The target is a Cyclobacteriaceae protein that contains a PIN domain and is annotated as a likely nucleic acid-binding protein. The site is a mostly helical surface, where a patch of aromatic and aliphatic side chains is bordered by acidic residues and lysines.

Target sequence: MNRILFDANVLLDFFLERNSQPEKIEKLFDLVDDKKIEGFVTLSILQICSYYLTRAKGLVVTKGILEMVILKFQLLQGSRKTVLNALKSDQQDIEDAIHYFIALENEMDAIVTLDKEFLRLSSPYLPIYSPINLLAKLS

The starting design is a 66-residue minibinder: MMTHRELLNLIRGIDNNPDDAEAIALLGQIARAFGISDRLFRASVPDLLPRNARARRRRDRDRGRN

Here is the predicted structure of the unmutated complex.
């Protein structure tokens, strides 16, 4: 368990401090900073973060946040096949399905998210954890 | 090298700082750390001031100004 895709809501809860139990998310970022896990994001996750962070914190702080994230996290890319596989799946949330297949095709060990609907996509092939459950798995 | 916790602490110092000059200096520290231009930094300073108004009012209350 080493290669983890971070959903946008995990990054947003960290930087906007909107989670009531922030210590678990903070520990995950410590693990990425210390290179004890490899954190991954997609370009669309960065675009989502850019929108909300700029509205909340302004452009300078947001540019600093996004540069820190891209310096410490790796970028995942999908392909035409990724999108076609997601669209052929039974998932009603197309964005979650696309991220699921991007993570699967890029050999992620897990996805971390706070979204309960995204957590339900968890499978033996690609587990999806909350921050609390991921930390329990890593220990 | 800066960590995510260290960056969050700088951001906290900006958002909760009743001293405008200190908040602007912390924003400048972020701009310098990430190579953000002086022009963009200066353009961002007016946006900063409304966010610190709540912190300034709280400090004034705590010092007995109400």
């Amino acid at each position: 368990m080493n290669r983890i895709l971070f959903d946008a809501n995990v990054l947003l809860d960290f930087f906007l401090e909107r989670n009531s139990q922030p210590e678990k998310i903070e520990k995950l970022f410590d693990l990425v900073d210390d290179k004890k896990i490899e954190g991954f994001v997609t370009l669309s996750i960065l675009q989502i973060c850019s929108y909300y962070l700029t509205r909340a914190k302004g452009l300078v702080v947001t540019k600093g946040i996004l540069e820190m994230v891209i310096l410490k996290f790796q970028l995942l890319q999908g392909s035409r096949k990724t999108v076609l596989n997601a669209l052929k799946s039974d998932q009603q949330d197309i964005e979650d399905a696309i991220h699921y297949f991007i993570a699967l095709e890029n050999e992620m060990d897990a996805i971390v998210t706070l979204d309960k609907e995204f957590l339900r996509l968890s499978s033996p092939y690609l587990p999806i954890y909350s921050p609390i459950n991921l930390l329990a798995k890593l220990s | 090298m800066m960590t995510h916790r260290e960056l969050l602490n700088l951001i906290r110092g900006i958002d909760n700082n009743p001293d405008d000059a200190e908040a602007i200096a912390l924003l400048g520290q972020i701009a310098r750390a990430f190579g953000i231009s002086d022009r963009l930094f200066r353009a961002s300073v007016p946006d900063l001031l409304p966010r610190n108004a709540r912190a300034r009012r709280r400090r004034d209350r705590d010092r007995g100004r109400n």

None of these binders has been made or tested; all structures and binding effects are computed.

Binder helix 1 lays His4, Leu7, Leu8 and Ile11 along the hydrophobic patch, while its Arg5, Arg12 and Asp15 pair with charges at the rim. Binder Leu27, Phe34, Ile36 and Leu40 cover the target helix running through Leu59 to Met68. Each mutant is made from, and compared with, the best design so far, called the parent.

## Mutant 1: Arg5→His

The predicted effect of Arg5→His is reduced target engagement relative to the parent. The arginine, on helix 1, forms salt bridges with target Glu26 and Asp30. Histidine, shorter and mostly neutral, manages only a hydrogen bond to Glu26. Binder His4 picks up a hydrogen bond to target Asp30, apparently too little to replace the charge pairs.

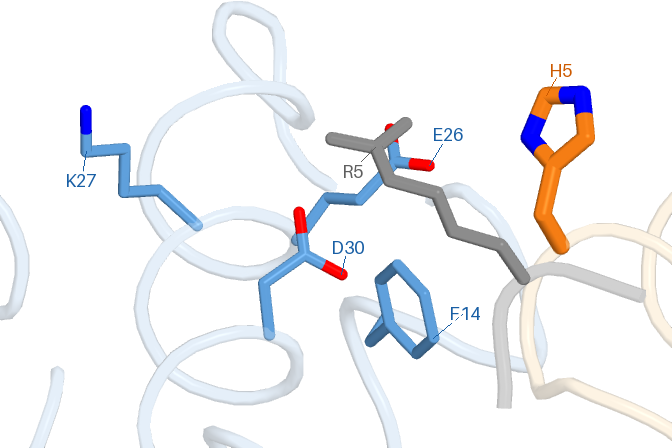
Arg5→His near target Glu26, Lys27 and Asp30, with the old side chain in gray, the new one in orange and target residues in blue. Each close-up shows one of several predicted models, with close polar atoms joined by dashes; the text counts only contacts that most of the models share.

## Mutant 2: His4→Met/Asp15→Glu/Asp38→Glu

With His4→Met/Asp15→Glu/Asp38→Glu included, the binder is expected to underperform the parent. Met4 keeps the backbone hydrogen bond to target Asp33 but loses the side-chain one, along with contact with target Met68 and Phe73. Binder Glu15 still pairs with target Lys57, yet sits near the like charge of target Glu17, and binder Arg12 loses its bridge to target Glu26. Position 38, on helix 3, stays out of the interface. This mutant cannot apportion the loss.

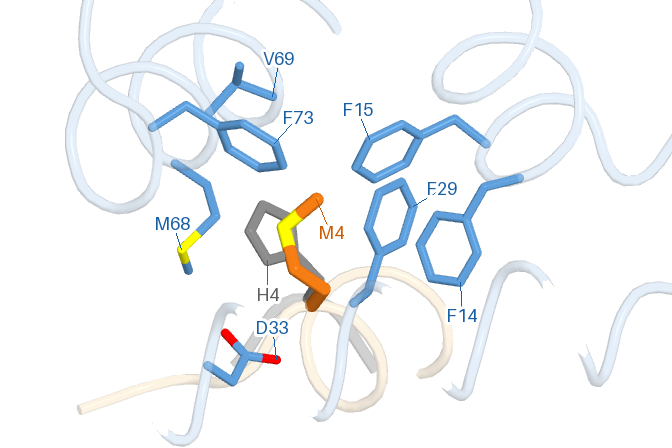
His4→Met among target Phe14, Phe15, Phe29, Asp33, Met68 and Phe73.

## Mutant 3: His4→Arg

For His4→Arg, predicted binding is far lower. The histidine sits in a pocket lined by target Phe14, Phe15, Phe29, Met68 and Phe73. The mutant cannot be placed reliably, but a long, charged side chain plausibly suits neither this greasy lining nor nearby target Lys72.

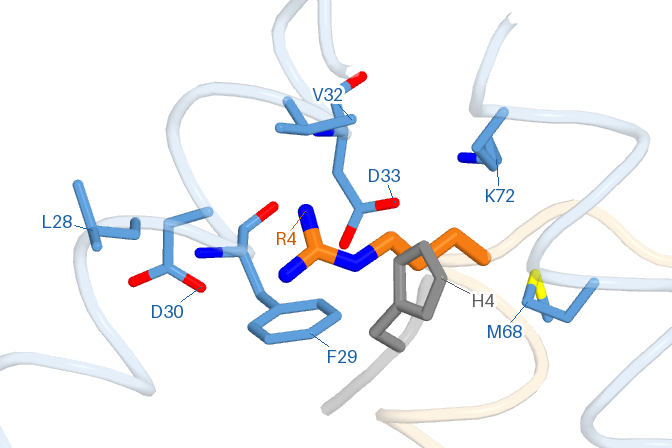
His4→Arg laid onto the parent's pose, beside target Phe29, Asp33, Met68 and Lys72.

## Mutant 4: Ile11→Leu

In the predictions, Ile11→Leu appears to compromise binding severely. Ile11, on helix 1, nestles against target Lys57, Val61 and Ile65, whereas the mutant has no dependable bound structure. Leucine matches isoleucine in size and greasiness but branches farther out, which suggests that shape matters here.

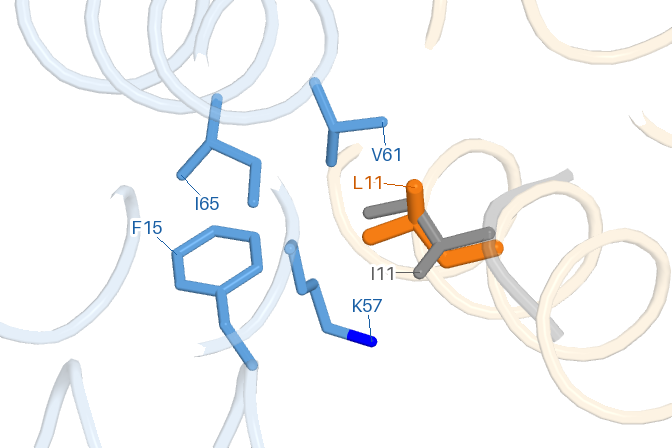
Ile11→Leu beside target Phe15, Lys57, Val61 and Ile65.

## Mutant 5: Arg5→Lys

The modelled effect of Arg5→Lys is weaker engagement than the parent's. Lysine keeps the charge but only grazes target Asp30, and the salt bridges to that residue and target Glu26 disappear. Taken with the histidine result, this suggests that spanning both acids needs arginine's reach and broad guanidinium group.

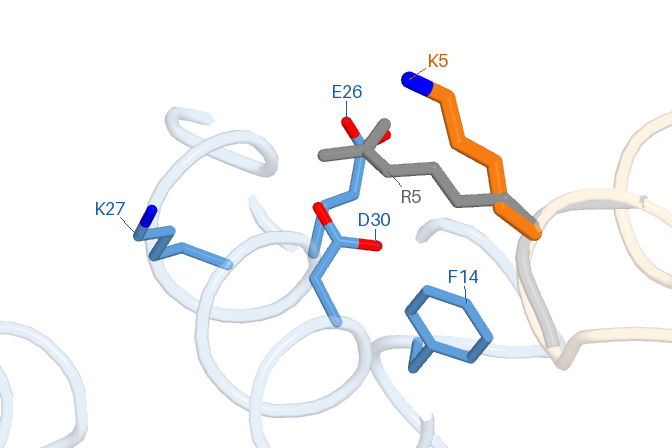
Arg5→Lys near target Glu26, Lys27 and Asp30.

## Mutant 6: Asp15→Glu

As long as it carries Asp15→Glu, the binder is predicted to trail the parent. Asp15, on helix 1, pairs with target Lys57, and an extra methylene may misplace the carboxylate, though the mutant's pose is too uncertain to confirm it. This change may therefore account for some of the loss in mutant 2.

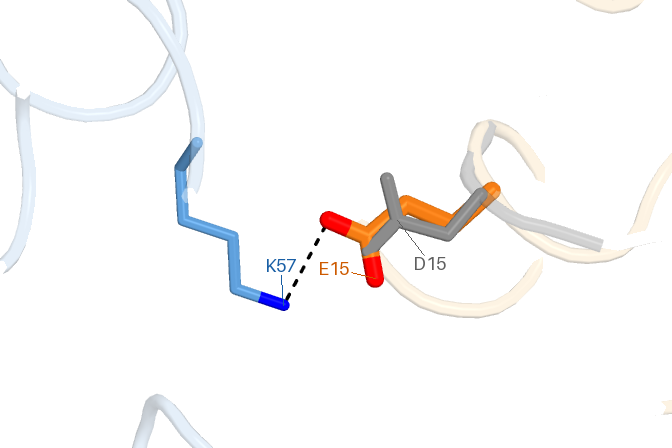
Asp15→Glu next to target Lys57.

## Mutant 7: Ile11→Val

For Ile11→Val, computed binding is lower. Valine retains isoleucine's branching next to the backbone but lacks a carbon, so it may underfill the space by target Val61 and Ile65. The shared branching could explain why it costs less than leucine, although its contacts are unresolved.

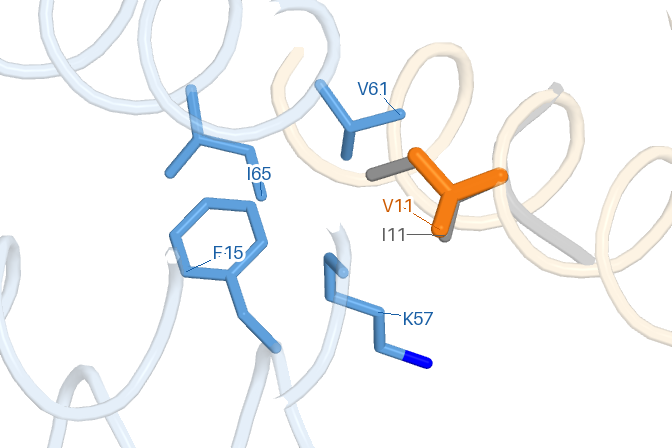
Ile11→Val with target Phe15, Lys57, Val61 and Ile65.

## Mutant 8: Ile11→Phe

As modelled, Ile11→Phe appears to weaken binding greatly. No trustworthy pose emerges, but a rigid ring is probably too bulky for the space between target Lys57, Val61 and Ile65. A smaller, a larger and a differently branched side chain all fall short, pointing to a close fit around isoleucine.

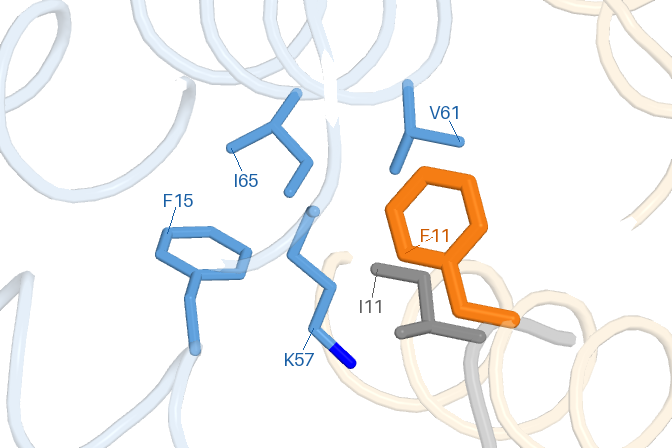
Ile11→Phe beside target Phe15, Lys57, Val61 and Ile65.

## Mutant 9: Arg12→Asn

The predicted effect of Arg12→Asn is sharply reduced engagement. From helix 1, Arg12 forms salt bridges with target Glu17 and Glu26. The mutant's placement is uncertain, but a short, neutral amide presumably offers neither the reach nor the charge that these acids call for.

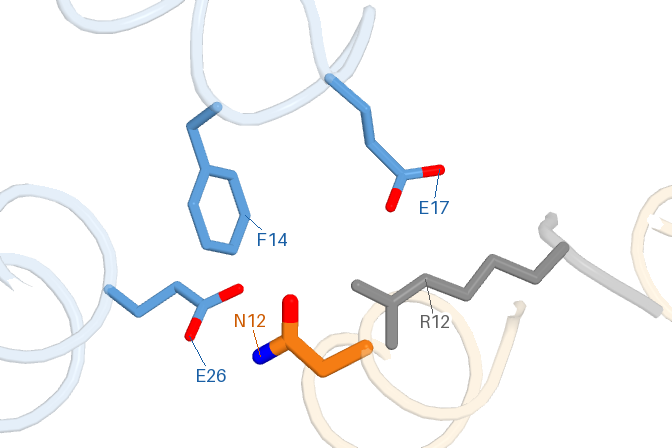
Arg12→Asn overlaid on the parent's pose, near target Phe14, Glu17 and Glu26.

## Mutant 10: Phe34→His

With Phe34→His in place, the binder is expected to fall far behind the parent. Phe34, on helix 2, lies over target Gly64, Glu67 and Met68, where the glycine leaves room for a ring. Histidine is smaller and more polar and likely covers this spot poorly, though no reliable complex is available to show it.

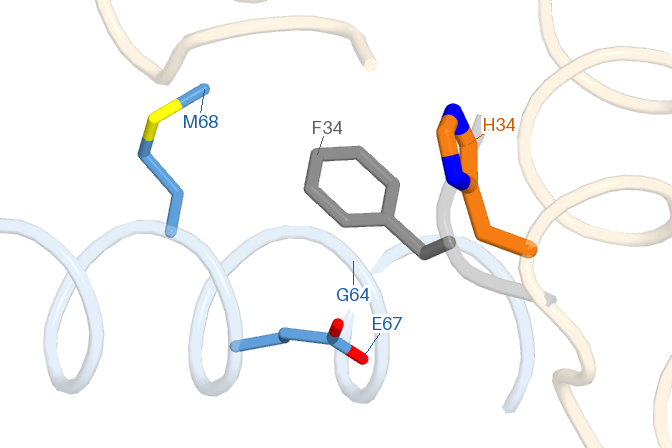
Phe34→His laid onto the parent's pose, over target Gly64, Glu67 and Met68.

## Mutant 11: Arg12→Val/Ile36→Met/Arg51→Glu

For Arg12→Val/Ile36→Met/Arg51→Glu, predicted binding is much lower, and the bound arrangement is unclear. In the parent, loop residue Ile36 rests on target Val60 and Lys63, and Arg51 on helix 3 brushes target Ala56, Lys57 and Gly58. Valine cannot make the salt bridges of binder Arg12, a likely cost given mutant 9, but the other changes may contribute.

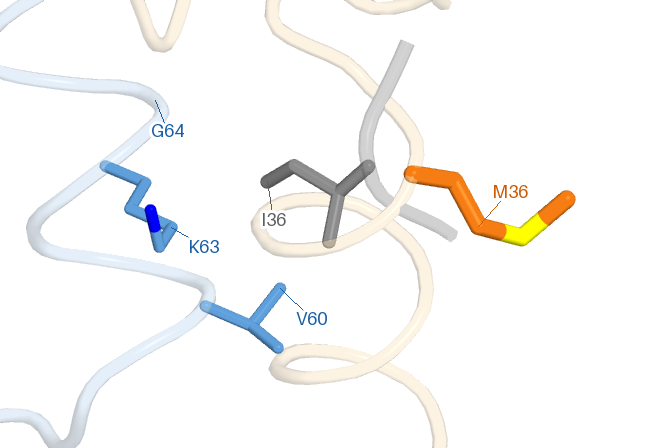
Ile36→Met overlaid on the parent's pose, beside target Val60, Lys63 and Gly64.

## Mutant 12: Phe34→Asp

In the calculations, Phe34→Asp appears to compromise binding heavily. It removes the ring covering target Gly64 and Met68 and would bring a negative charge close to target Glu67. Without a credible pose this is inference, but it agrees with the histidine result in suggesting a need for nonpolar bulk.

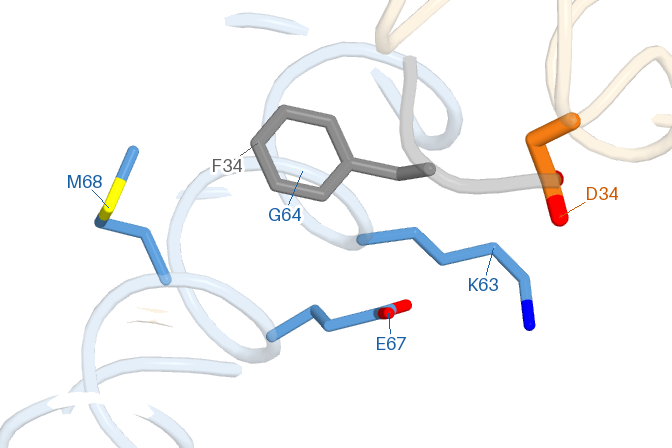
Phe34→Asp laid onto the parent's pose, near target Lys63, Gly64, Glu67 and Met68.

## Mutant 13: Thr3→His/Leu7→His/Phe34→Tyr

The computed effect of Thr3→His/Leu7→His/Phe34→Tyr is greatly reduced engagement. In the parent, loop residue Thr3 touches target Asp33, and Leu7 lies against target Ile65 and Met68. The changes at binder positions 7 and 34 both add polar groups to hydrophobic contacts, a plausible penalty, but the pose is unsettled and no change is isolated.

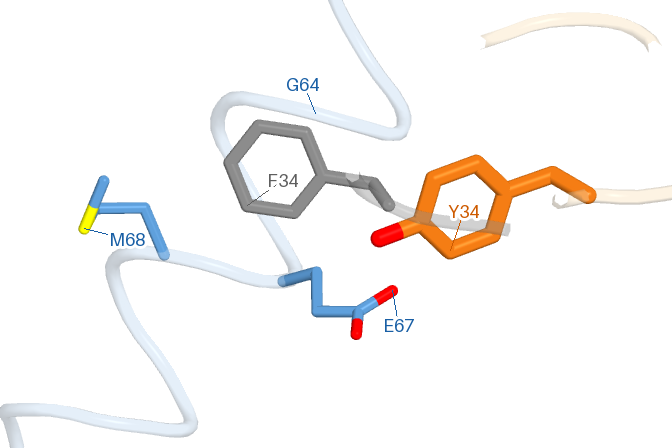
Phe34→Tyr superimposed on the parent's pose, over target Gly64, Glu67 and Met68.

## Mutant 14: His4→Ser

With His4→Ser included, the binder is predicted to outbind the parent. Serine keeps the backbone and side-chain hydrogen bonds to target Asp33 and still touches target Phe14 and Phe29, but gives up the rest of the pocket. Binder Met1 gains contact with target Leu71, while binder Thr3 leaves target Asp33. These contacts do not readily explain the gain; perhaps burying histidine's polar ring carries a cost. This mutant becomes the parent.

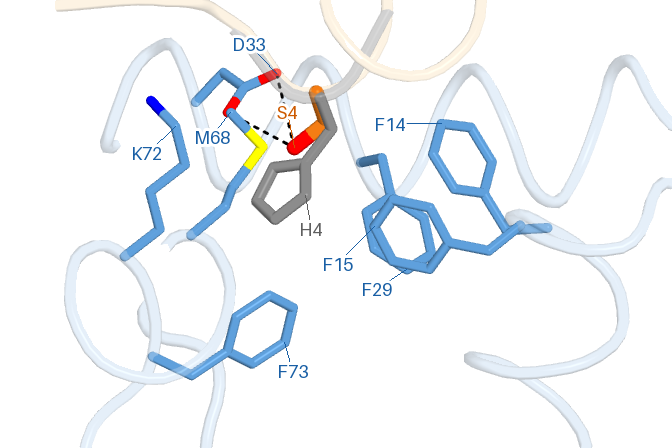
His4→Ser among target Phe14, Phe29, Asp33, Met68, Lys72 and Phe73.

## Mutant 15: Leu7→Phe

For Leu7→Phe, modelled binding is lower than the new parent's. The ring keeps leucine's contacts with target Ile65 and Met68 and adds target Gly64, so lost contact is not the explanation. It may crowd a spot that binder Phe34 already covers. Leu7 stays.

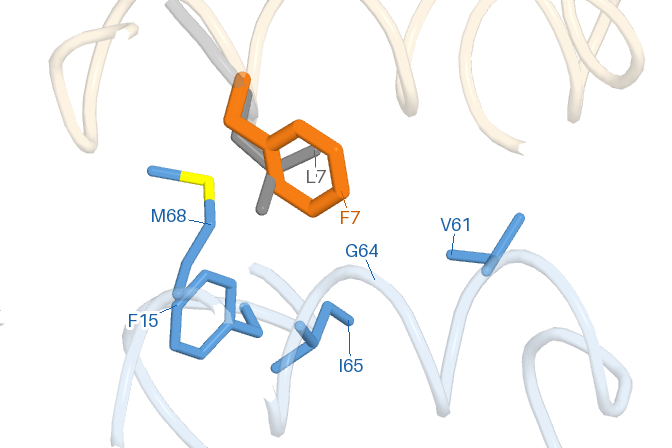
Leu7→Phe beside target Phe15, Val61, Gly64, Ile65 and Met68.

## Mutant 16: Ser4→Met/Asn17→Thr/Glu22→Leu

In the predictions, Ser4→Met/Asn17→Thr/Glu22→Leu appears to boost binding. Met4 retains contact with target Phe14 and Phe29 and the backbone hydrogen bond to Asp33, and extends to target Val32, Met68, Lys72 and Phe73. Serine's side-chain hydrogen bond goes, as do binder Met2's backbone bond to target Lys72 and binder Arg5's packing against target Asp30, while binder Thr3 returns to target Asp33.

Neither binder position 17, in a loop, nor 22, on helix 2, has lasting contact with the target. Filling the pocket with a flexible, nonpolar chain is thus an attractive explanation, though unproven; Met4 also appears in the unsuccessful mutant 2, where Asp15→Glu may mask a benefit. All three changes carry forward.

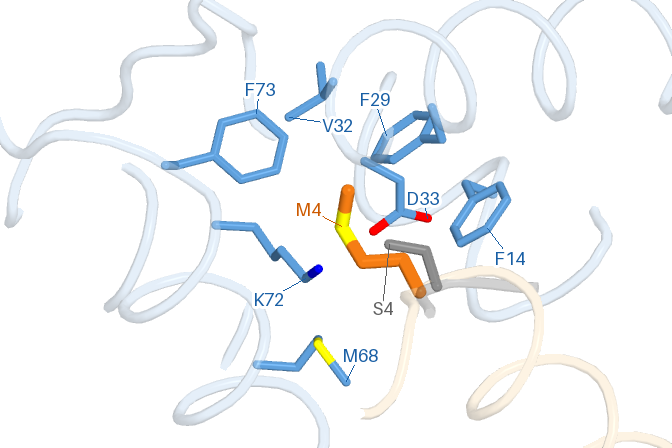
Ser4→Met among target Phe14, Phe29, Val32, Asp33, Met68, Lys72 and Phe73.

## Mutant 17: Asn52→Arg

The predicted effect of Asn52→Arg is improved engagement relative to the parent. Neither side chain at this helix 3 position stays in touch with the target. Elsewhere, binder Arg12 gains packing against target Glu17, and binder Ser44 parts from target Val60. These shifts leave the improvement unexplained, and Arg52 is kept.

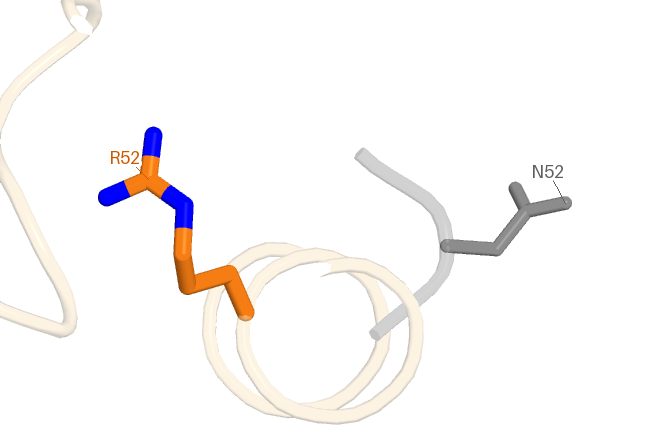
Asn52→Arg with the old binder laid onto the new pose and no target residue near enough to draw.

## Mutant 18: Pro50→Arg

With Pro50→Arg added, the binder is expected to outbind the parent. Position 50 makes no persistent target contact before or after, but neighbouring binder Arg51 gains hydrogen bonds to the backbone of target Thr54 and Arg55, and binder Leu8 reaches target Glu26. Proline disrupts helical hydrogen bonding, so replacing it may let helix 3 present Arg51 better. The change is retained.

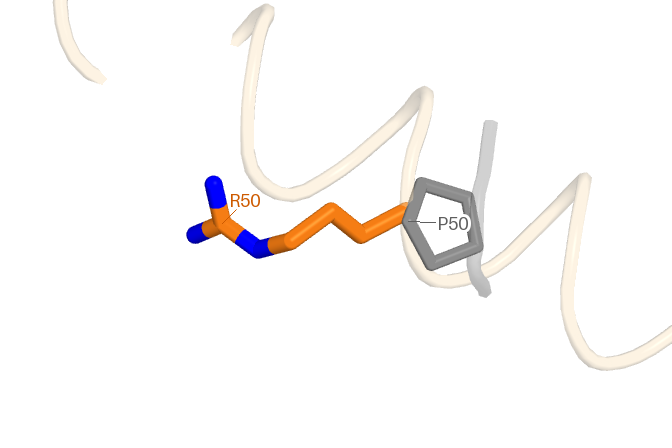
Pro50→Arg, with no target residue close enough to be shown.

## The resulting design

Mutant 18 is the best design overall: MMTMRELLNLIRGIDNTPDDALAIALLGQIARAFGISDRLFRASVPDLLRRRARARRRRDRDRGRN

It differs from the start by His4→Met/Asn17→Thr/Glu22→Leu/Pro50→Arg/Asn52→Arg. Its predicted binding is far better than the starting design's, and its interface is modelled with confidence.

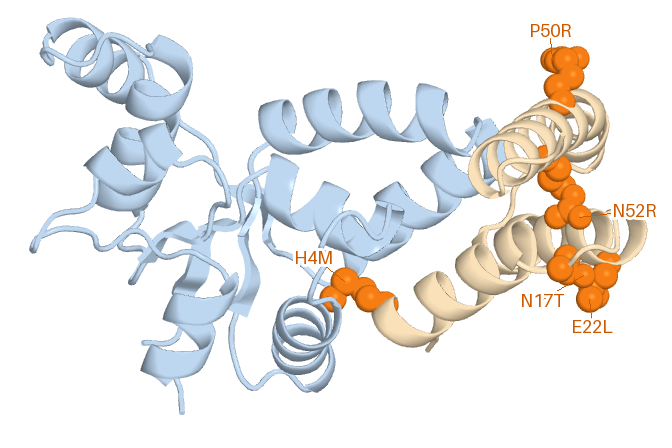
The whole final complex, with the target in pale blue, the binder in pale orange and side chains that differ from the start as orange spheres.

## What this target wants from a binder

The predictions favor a closely fitted nonpolar core built from binder Met4, Leu7, Leu8, Ile11 and Phe34, flanked by Leu27, Ile36 and Leu40. Position 11 prefers isoleucine over leucine, valine or phenylalanine, position 7 prefers leucine over phenylalanine, and position 34 does poorly with histidine or aspartate. Position 4 has more latitude: serine improves on histidine, and methionine serves in the best design, each keeping the backbone hydrogen bond to target Asp33. Arginine is best kept out of that pocket.

At the rim, the predictions favor binder Arg5 against target Glu26 and Asp30, binder Arg12 against target Glu17 and Glu26, and binder Asp15 against target Lys57. Geometry seems to matter as well as charge, since lysine at 5 and glutamate at 15 both lower computed binding.

On helix 3, they favor arginine over proline at 50 and over asparagine at 52, with Arg51 hydrogen bonding to the backbone of target Thr54, Arg55 and Ala56. Positions outside direct contact can therefore raise predicted binding, while even conservative swaps at the snug hydrophobic contacts and salt bridges tend to lower it.